# Designing a minibinder for a Gordonia AMIN-like domain-containing protein

The binder covers a surface of the Gordonia AMIN-like domain-containing protein made up of an exposed β-strand edge, a short helix and the loops around them. The starting design, an 86-residue minibinder, pairs its third strand with that edge and rests its third helix against nearby hydrophobic side chains.

Target sequence: MNPATWNTAEDSAPPRSPVADGGIVDVSPGAGPCFDQVVFRTDSTSEVGFTARYVPQVTREGSGAPVPLQGAAHLQLSIFAPAVNPDLFQGFGFVADHTYRSLRQVAFAGSFEGVTTFGIGVDHETPFAVETRRAGDGATEVLLAVAH

Starting binder sequence: MSELEKELRKLLKENGYDYDVEVFESYEEFSKAEDPEITKGREDEDAKYIVIRKKGGPEVLIGIKKDKPKEKIKKQVLFFARKFIR

The predicted pose of the binder on its target:
Amino acid sequence: MNPATWNTAEDSAPPRSPVADGGIVDVSPGAGPCFDQVVFRTDSTSEVGFTARYVPQVTREGSGAPVPLQGAAHLQLSIFAPAVNPDLFQGFGFVADHTYRSLRQVAFAGSFEGVTTFGIGVDHETPFAVETRRAGDGATEVLLAVAH
Amino acid sequence: MSELEKELRKLLKENGYDYDVEVFESYEEFSKAEDPEITKGREDEDAKYIVIRKKGGPEVLIGIKKDKPKEKIKKQVLFFARKFIR
């Protein structure tokens, strides 16, 4: 991934991709030298679609209740795959420490009808990118990266 | 220290994790113990809060319904303990 080419506009891969044949099994934040990232692992062997955009307020799937996030800017990331075990993500909130320059928080915002949403708190509205890749076992990972 | 907090500390140690864990039985306890920037907007009278932290590192916050079964809480805590990166 190369931050020099990123912007703040919506990034998406449409639901016109094949329906995911699996769901989200894991979330792993990480700080990097040029960007911070969050890896969303799935057990899907088909393509996984997404939408990601800055919003004034991230809301929960279903209820529409606000999802509080640290940081002056908020990304709403919707991944077109279910949460395999939604109980494991209930109430989840990762809070970054000082080693993360841009990422402040990752929060589960619900999973409904094959779509799982996370709220991403960012220090400010910085360029970002989302991409998918194949893990060594052939499963799809969704990577969200926010520039420093 | 609550019984749940004692059990979670034991669980983490038994699985090889040297992390701090705290359980707050209410938002009031949670908000007194954590930075207002973390607790603001998380008011929920039906919740308790679990914080898992590597000393000097990041933390994972889990807001859970008070009636969530203990065994499910333990599974959730272990799930996130694997996510702590130095």
């Amino acid at each position: 991934m190369n931050p020099a080419t990123w912007n703040t506009a919506e990034d998406s891969a449409p639901p016109r991709s094949p329906v995911a044949d699996g769901g989200i099994v894991d979330v792993s934040p990480g700080a990097g030298p040029c960007f911070d990232q969050v890896v969303f692992r799935t057990d899907s062997t088909s393509e996984v679609g997404f939408t990601a955009r800055y919003v004034p307020q991230v809301t929960r799937e279903g209820s529409g209740a606000p999802v509080p996030l640290q940081g002056a800017a908020h990304l709403q990331l919707s991944i077109f795959a279910p949460a395999v075990n939604p109980d494991l993500f209930q109430g989840f909130g990762f809070v970054a420490d000082h080693t993360y320059r841009s990422l402040r928080q990752v929060a589960f915002a619900g999973s409904f009808e094959g779509v799982t949403t996370f709220g991403i708190g960012v220090d400010h509205e910085t360029p970002f990118a989302v991409e998918t890749r194949r893990a060594g076992d052939g499963a799809t990972e969704v990577l969200l990266a926010v520039a420093h | 220290m609550s019984e749940l907090e004692k059990e979670l500390r034991k669980l983490l140690k038994e699985n090889g994790y040297d992390y701090d864990v705290e359980v707050f039985e209410s938002y009031e306890e949670f908000s007194k113990a954590e930075d207002p920037e973390i607790t603001k907007g998380r008011e929920d009278e039906d919740a308790k809060y679990i914080v898992i932290r590597k000393k000097g590192g990041p933390e994972v916050l889990i807001g859970i319904k008070k009636d969530k079964p203990k065994e499910k809480i333990k599974k959730q805590v272990l799930f996130f303990a694997r996510k702590f990166i130095r």

Every structure and every effect on binding described here is computed, not measured. Each trial edits the baseline, the best design so far, and scoring above it means better predicted binding. All edits are to the binder.

Trial 1. Phe80Ile scores about level with the baseline. In the binder's third helix, Phe80 lies against target Leu88, Phe89 and Phe92, whereas the smaller isoleucine reaches only Phe92. Elsewhere, binder Val60 gains contact with target Phe94, and binder Pro58 loses target Ala96. A smaller hydrophobic side chain seems tolerable here, but it offers no advantage and Phe80 stays.

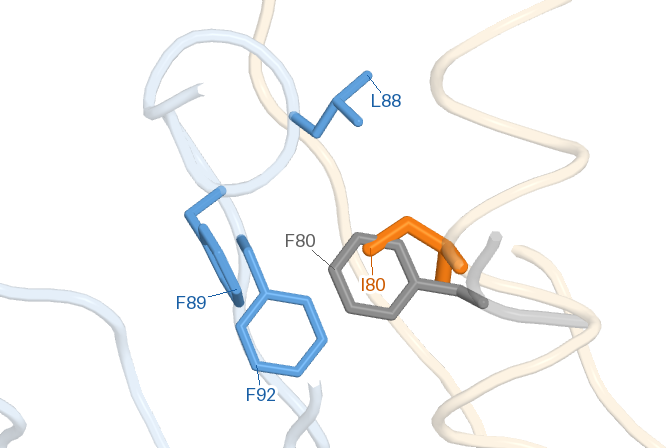
Phe80Ile beside target Leu88, Phe89 and Phe92, with the old side chain in gray, the new one in orange and target residues in blue. Each close-up shows one of several predicted models, with close polar atoms joined by dashes; some don't hold up in repeat predictions, and the text doesn't count them.

Trial 2. Ile62Arg scores far below the baseline. Ile62, in the binder's pairing strand, only grazes target Gln90 and Gly91, and the arginine variant cannot be placed reliably on the target. One possible reason is that a long, charged side chain is hard to accommodate so near the target's hydrophobic residues. The edit is dropped.

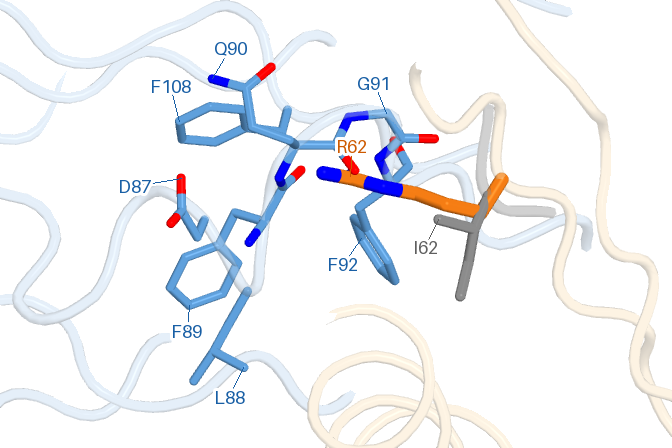
Ile62Arg laid onto the earlier design's pose, with target Asp87, Leu88, Phe89, Gln90, Gly91, Phe92 and Phe108.

Trial 3. Together, Glu59Pro and Phe80Ile score far below the baseline. Binder Glu59 rests against target Val95 and shares a backbone hydrogen bond with it, while the variant has no dependable bound structure. Since Phe80Ile alone makes little difference, suspicion falls on the proline, which lacks the amide hydrogen used in strand pairing. Neither edit is kept.

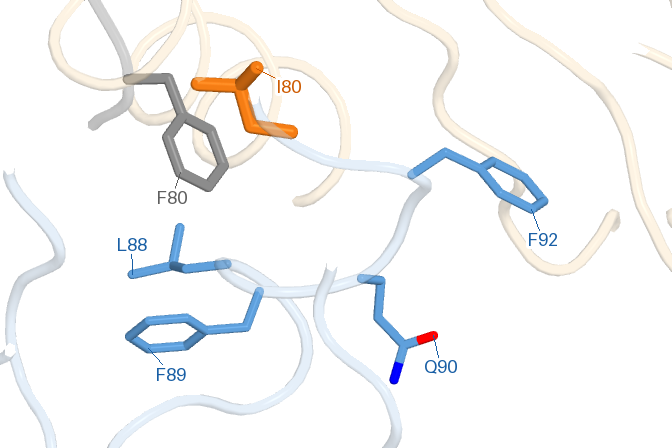
Phe80Ile with target Leu88, Phe89, Gln90 and Phe92.

Trial 4. With Lys40Leu and Gln76Met, the design scores below the baseline. Binder Lys40 hardly reaches target Pro68, but binder Gln76 touches target Leu88 and hydrogen-bonds to the backbone of Leu88 and Gln90. Methionine cannot replace those bonds, which may explain the decline. However, the variant's placement is uncertain and the two effects cannot be separated, and both edits are discarded.

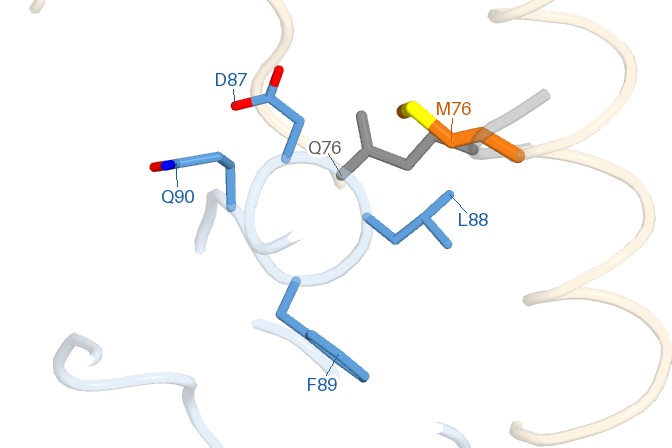
Gln76Met near target Asp87, Leu88, Phe89 and Gln90.

Trial 5. Phe79Tyr scores much the same as the baseline. The ring, in the binder's third helix, still sits against target Leu88 and Phe89, and the tyrosine adds hydrogen bonds to target Asp26 and the backbone of Val27. Polar groups must give up water to bond with each other, so the new bonds may merely repay that cost. Phe79 remains.

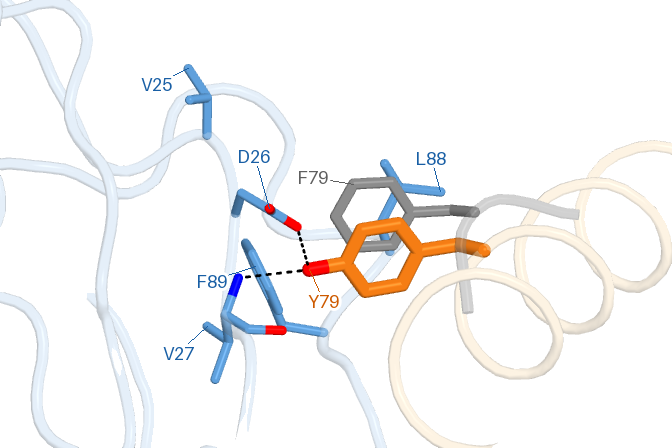
Phe79Tyr among target Val25, Asp26, Val27, Leu88 and Phe89.

Trial 6. The pair Glu59Asn and Phe79Leu scores far below the baseline. The original residues contact target Val95 and the Leu88–Phe89 patch, respectively, and the new complex is too uncertain to show what survives. Asparagine tends to suit strands poorly and leucine offers less surface than phenylalanine, so either could contribute. Both are set aside.

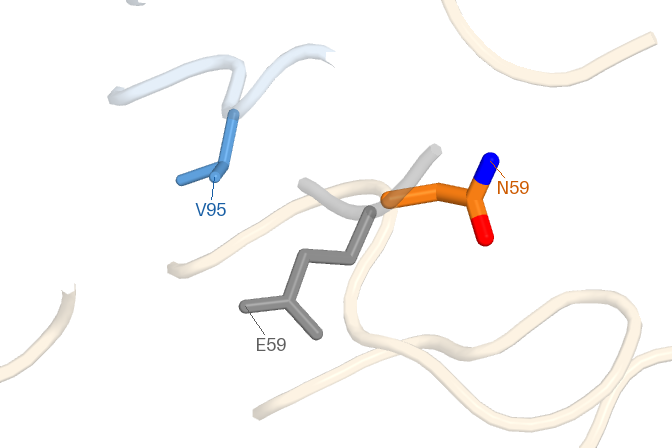
Glu59Asn laid onto the earlier design's pose, beside target Val95.

Trial 7. Ile38Tyr scores below the baseline and is not kept. From a binder loop, Ile38 leans on target Val95. With tyrosine there, no trustworthy binding arrangement emerges, so it is only an inference that the larger ring fits this space poorly.

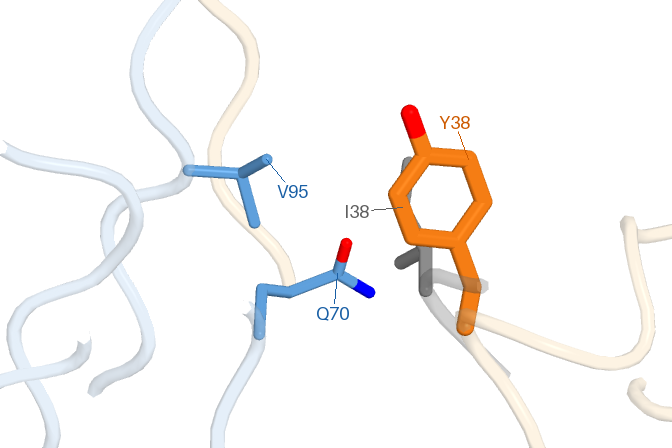
Ile38Tyr with target Gln70 and Val95.

Trial 8. On its own, Phe79Leu scores far below the baseline. It removes the ring that covers target Leu88 and Phe89, and the binder's position becomes uncertain. This edit could account for the drop in trial 6, leaving the effect of Glu59Asn unknown. Because tyrosine is tolerated and leucine is not, position 79 appears to need an aromatic ring, and it keeps its phenylalanine.

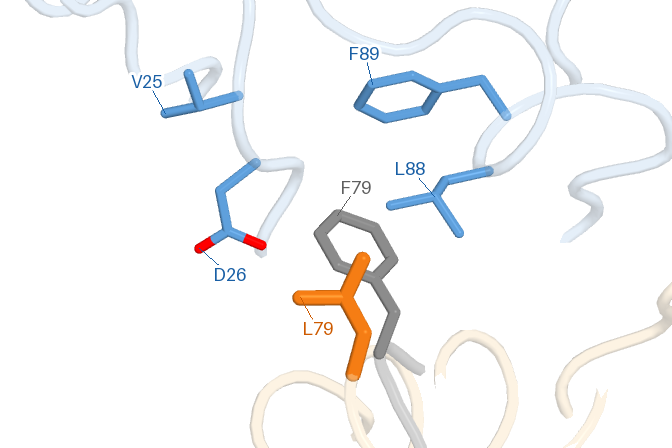
Phe79Leu near target Val25, Asp26, Leu88 and Phe89.

Trial 9. The Pro58Lys variant scores far below the baseline. Pro58 sits early in the binder's pairing strand, nestled against target Phe94, Ala96 and Asp97. The lysine variant yields no reliable complex, perhaps because a flexible, charged chain supplies neither proline's compact surface nor its backbone restraint. Proline stays.

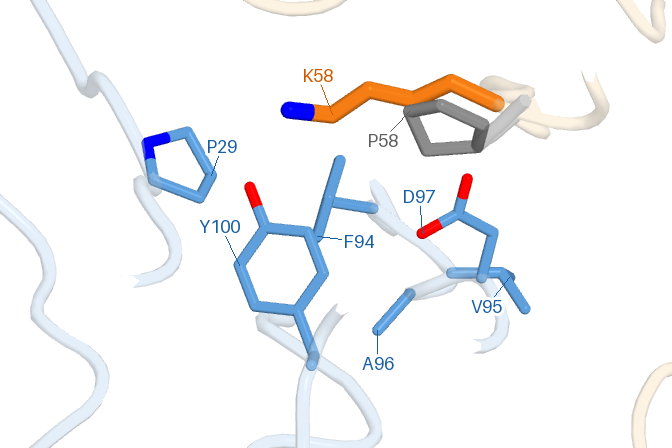
Pro58Lys laid onto the earlier design's pose, with target Pro29, Phe94, Val95, Ala96, Asp97 and Tyr100.

Trial 10. Arg42Tyr with Lys75Phe scores roughly even with the baseline. Binder loop residue 42 trades its packing and hydrogen bond with target Pro68 for contact with Gly91, while helix residue 75 touches target Leu88 in either form. Binder Leu61 gains contact with target Val95, but binder Gln76 loses its bond to the backbone of target Gln90. Gains and losses may cancel, and neither edit goes forward.

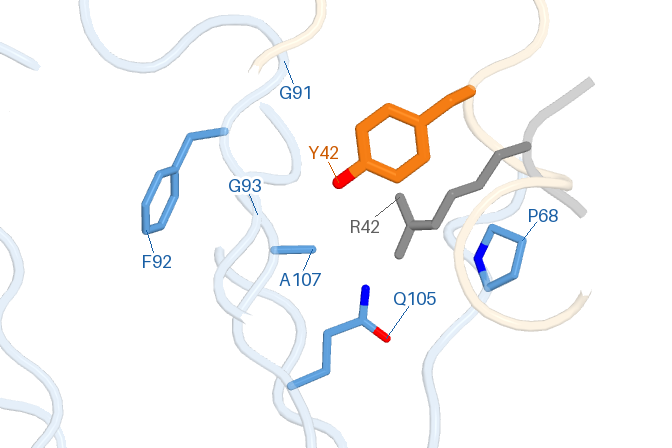
Arg42Tyr with target Pro68, Gly91, Phe92, Gly93, Gln105 and Ala107.

Trial 11. Gly63Val and Lys83Arg together score above the baseline, and both are carried forward. Binder residue 63 keeps its backbone hydrogen bond with target Gly91, and residue 83, in the third helix, keeps its packing and salt bridge with target Asp26. These unchanged contacts do not explain the gain. Valine may steady the strand, or arginine may engage the carboxylate better, but neither edit can be credited alone.

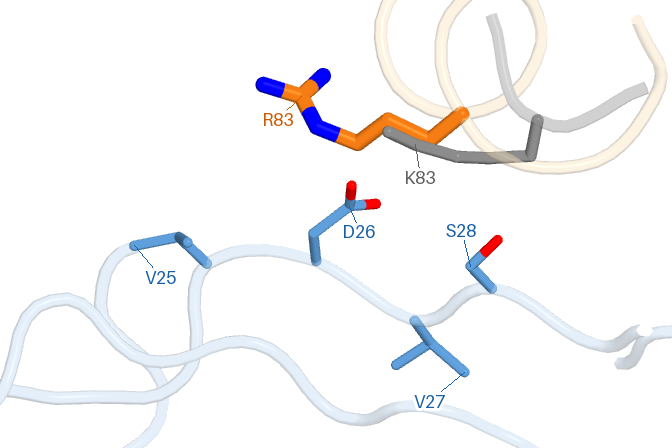
Lys83Arg beside target Val25, Asp26, Val27 and Ser28.

Trial 12. Glu37Asp scores below the new baseline. In a binder loop, Glu37 just brushes target Gln70 and Gly71, whereas Asp37 makes a hydrogen bond to Gln70 through its backbone. The contacts offer no reason for the decline, a reminder that an extra bond need not improve a design. The edit is dropped.

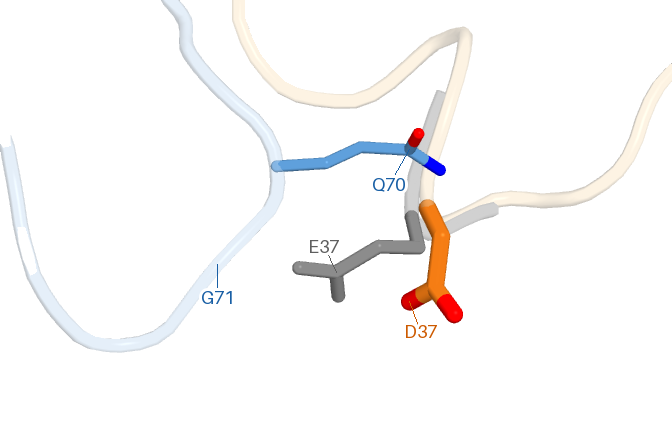
Glu37Asp near target Gln70 and Gly71.

Trial 13. With Pro58Ala, the design scores below the baseline. Alanine still touches target Phe94 and Asp97, and its backbone adds a hydrogen bond to Asp97, but contact with Ala96 disappears. Taken with the lysine result, this suggests that proline's shape or rigidity matters here, and Pro58 is retained.

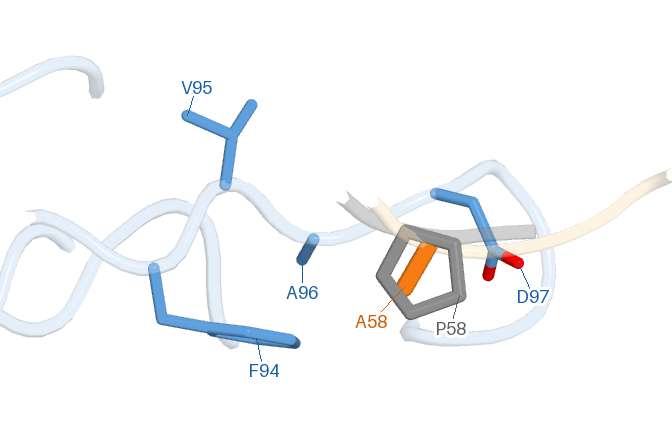
Pro58Ala against target Phe94, Val95, Ala96 and Asp97.

Trial 14. Val63Tyr scores far below the baseline. Tyrosine preserves the backbone bond with target Gly91 and also presses against that residue. Elsewhere, however, binder Pro58, Val60 and Phe80 lose their respective contacts with target Ala96, Phe92 and Phe89. The bulky ring seems to shift the binder's seating along the interface, and valine stays.

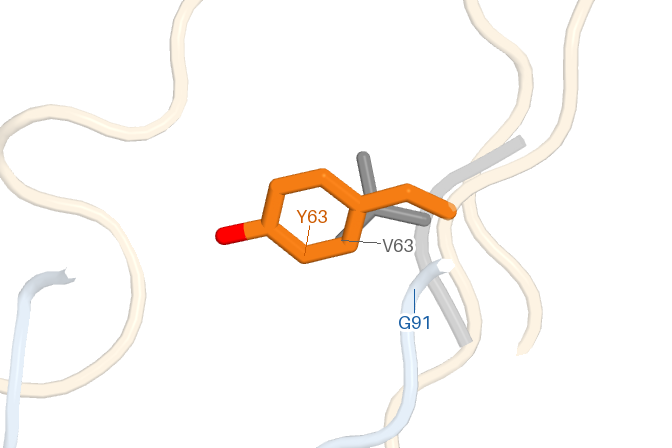
Val63Tyr beside target Gly91.

Trial 15. Combining Glu59Leu and Ile62Leu gives a design that scores above the baseline and replaces it. Binder Leu59 keeps the backbone bond and packing with target Val95, now offering a nonpolar side chain to a nonpolar partner. Binder Leu62 settles against target Phe92, where isoleucine only skims Gln90 and Gly91. Better hydrophobic matching is a plausible cause, though each edit's share is unknown.

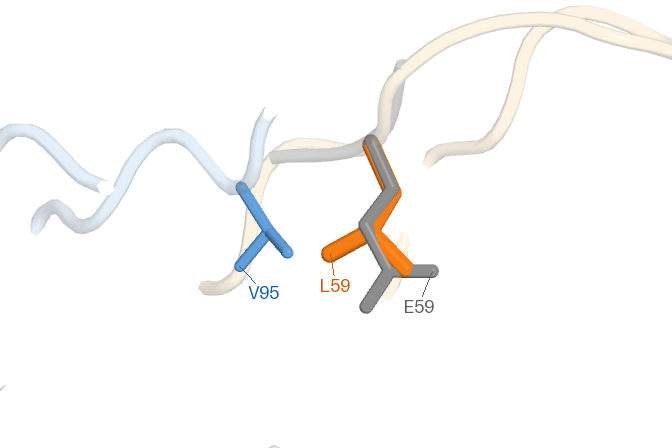
Glu59Leu next to target Val95.

Trial 16. Lys65Pro scores above the baseline and is carried forward. Lys65, toward the far end of the binder's pairing strand, has no lasting contact with the target, while proline rests against target Gln90. Its ring may also stiffen the backbone. Unlike position 59, this position has no backbone bond to the target for proline to disrupt.

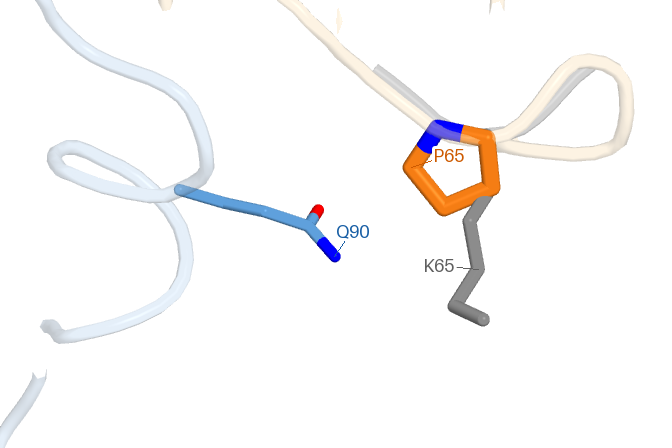
Lys65Pro with target Gln90.

Trial 17. Glu37Asp plus Ile38Leu scores about on a par with the baseline. The backbone of binder Asp37 again bonds to target Gln70, while Leu38 gives up isoleucine's packing against target Val95 for glancing contact with Val95 and Gln70. These changes do not explain why the penalty of trial 12 is absent, and both the baseline and the neighboring residue now differ. Neither edit is adopted.

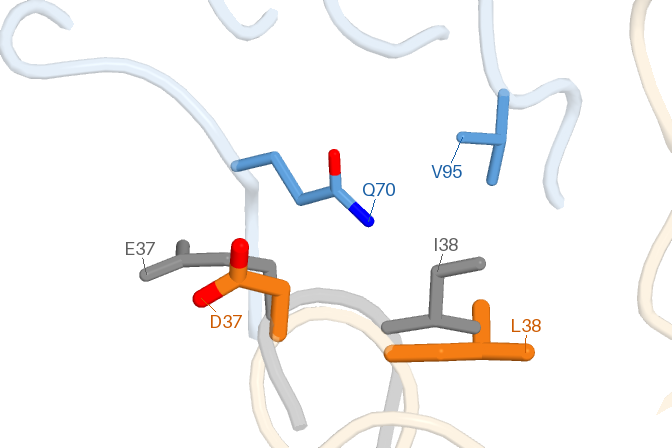
Ile38Leu and Glu37Asp near target Gln70 and Val95.

Trial 18. A design with Ile64Leu and Lys75Glu scores close to the baseline. Binder strand residue 64 moves from slight to firmer contact with target Gln90, and helix residue 75 does likewise with target Leu88. Meanwhile, binder Phe80 loses touch with Leu88. Packing appears to be redistributed without net benefit, and the baseline stands.

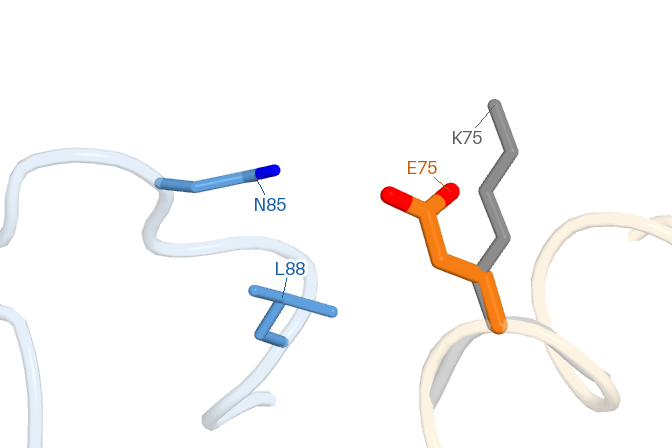
Lys75Glu beside target Asn85 and Leu88.

Trial 19. Leu61Phe scores above the baseline and is kept. In the middle of the binder's pairing strand, Leu61 makes a backbone hydrogen bond with target Gly93. Phenylalanine retains it and spreads over target Gly93, Val95 and Gln105, while binder Arg42 gains a hydrogen bond to Gln105. Glycine has no side chain, so it probably leaves a shallow space that the ring fills well.

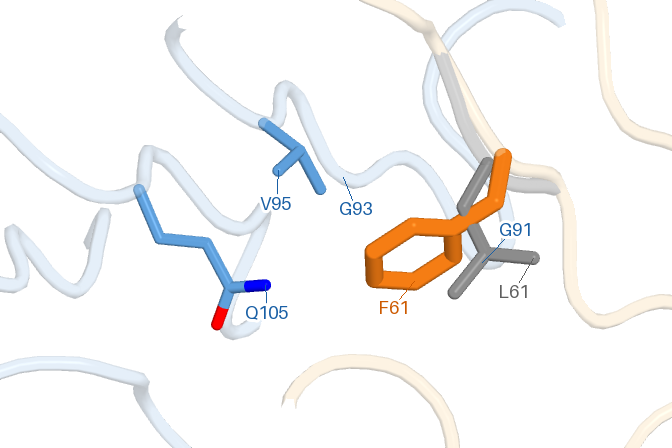
Leu61Phe with target Gly91, Gly93, Val95 and Gln105.

The design from trial 19 is the best overall. It carries Glu59Leu, Leu61Phe, Ile62Leu, Gly63Val, Lys65Pro and Lys83Arg, scores far above the starting design, and has a confidently predicted interface.

Final binder sequence: MSELEKELRKLLKENGYDYDVEVFESYEEFSKAEDPEITKGREDEDAKYIVIRKKGGPLVFLVIPKDKPKEKIKKQVLFFARRFIR

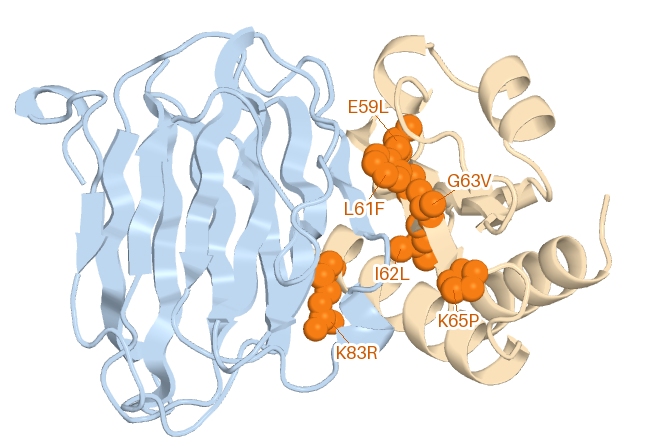
The whole final complex, with the target in pale blue, the binder in pale orange and side chains that differ from the start as orange spheres.

Against this target, the predictions favor a binder strand whose backbone at positions 59, 61 and 63 pairs with target Val95, Gly93 and Gly91. Its preferred side chains are nonpolar and sized to fit, with phenylalanine at 61 and prolines at 58 and 65 each supported by single edits. Leucines at 59 and 62 and valine at 63 also belong to the favored strand, though their benefit is seen only in paired edits.

Beside that strand, the predictions favor a helix with an aromatic ring at 79 against target Leu88 and Phe89, and a hydrophobic residue at 80 against target Phe92. Polar contacts border this patch in the final model: binder Gln76 bonds to the target backbone, Lys72 pairs with target Asp87, and Arg83 and nearby Arg86 pair with target Asp26. From the binder's loop, Ile38 reaches target Val95, and Arg42 reaches target Pro68 and Gln105.

The predictions argue against lysine or alanine at binder position 58, arginine at 62, tyrosine at 38 or 63, leucine at 79 and, probably, proline at 59. Extra hydrogen bonds from positions 37 and 79 bring no predicted gain. The clearest gains in predicted binding come from adding close packing while leaving the strand pairing intact.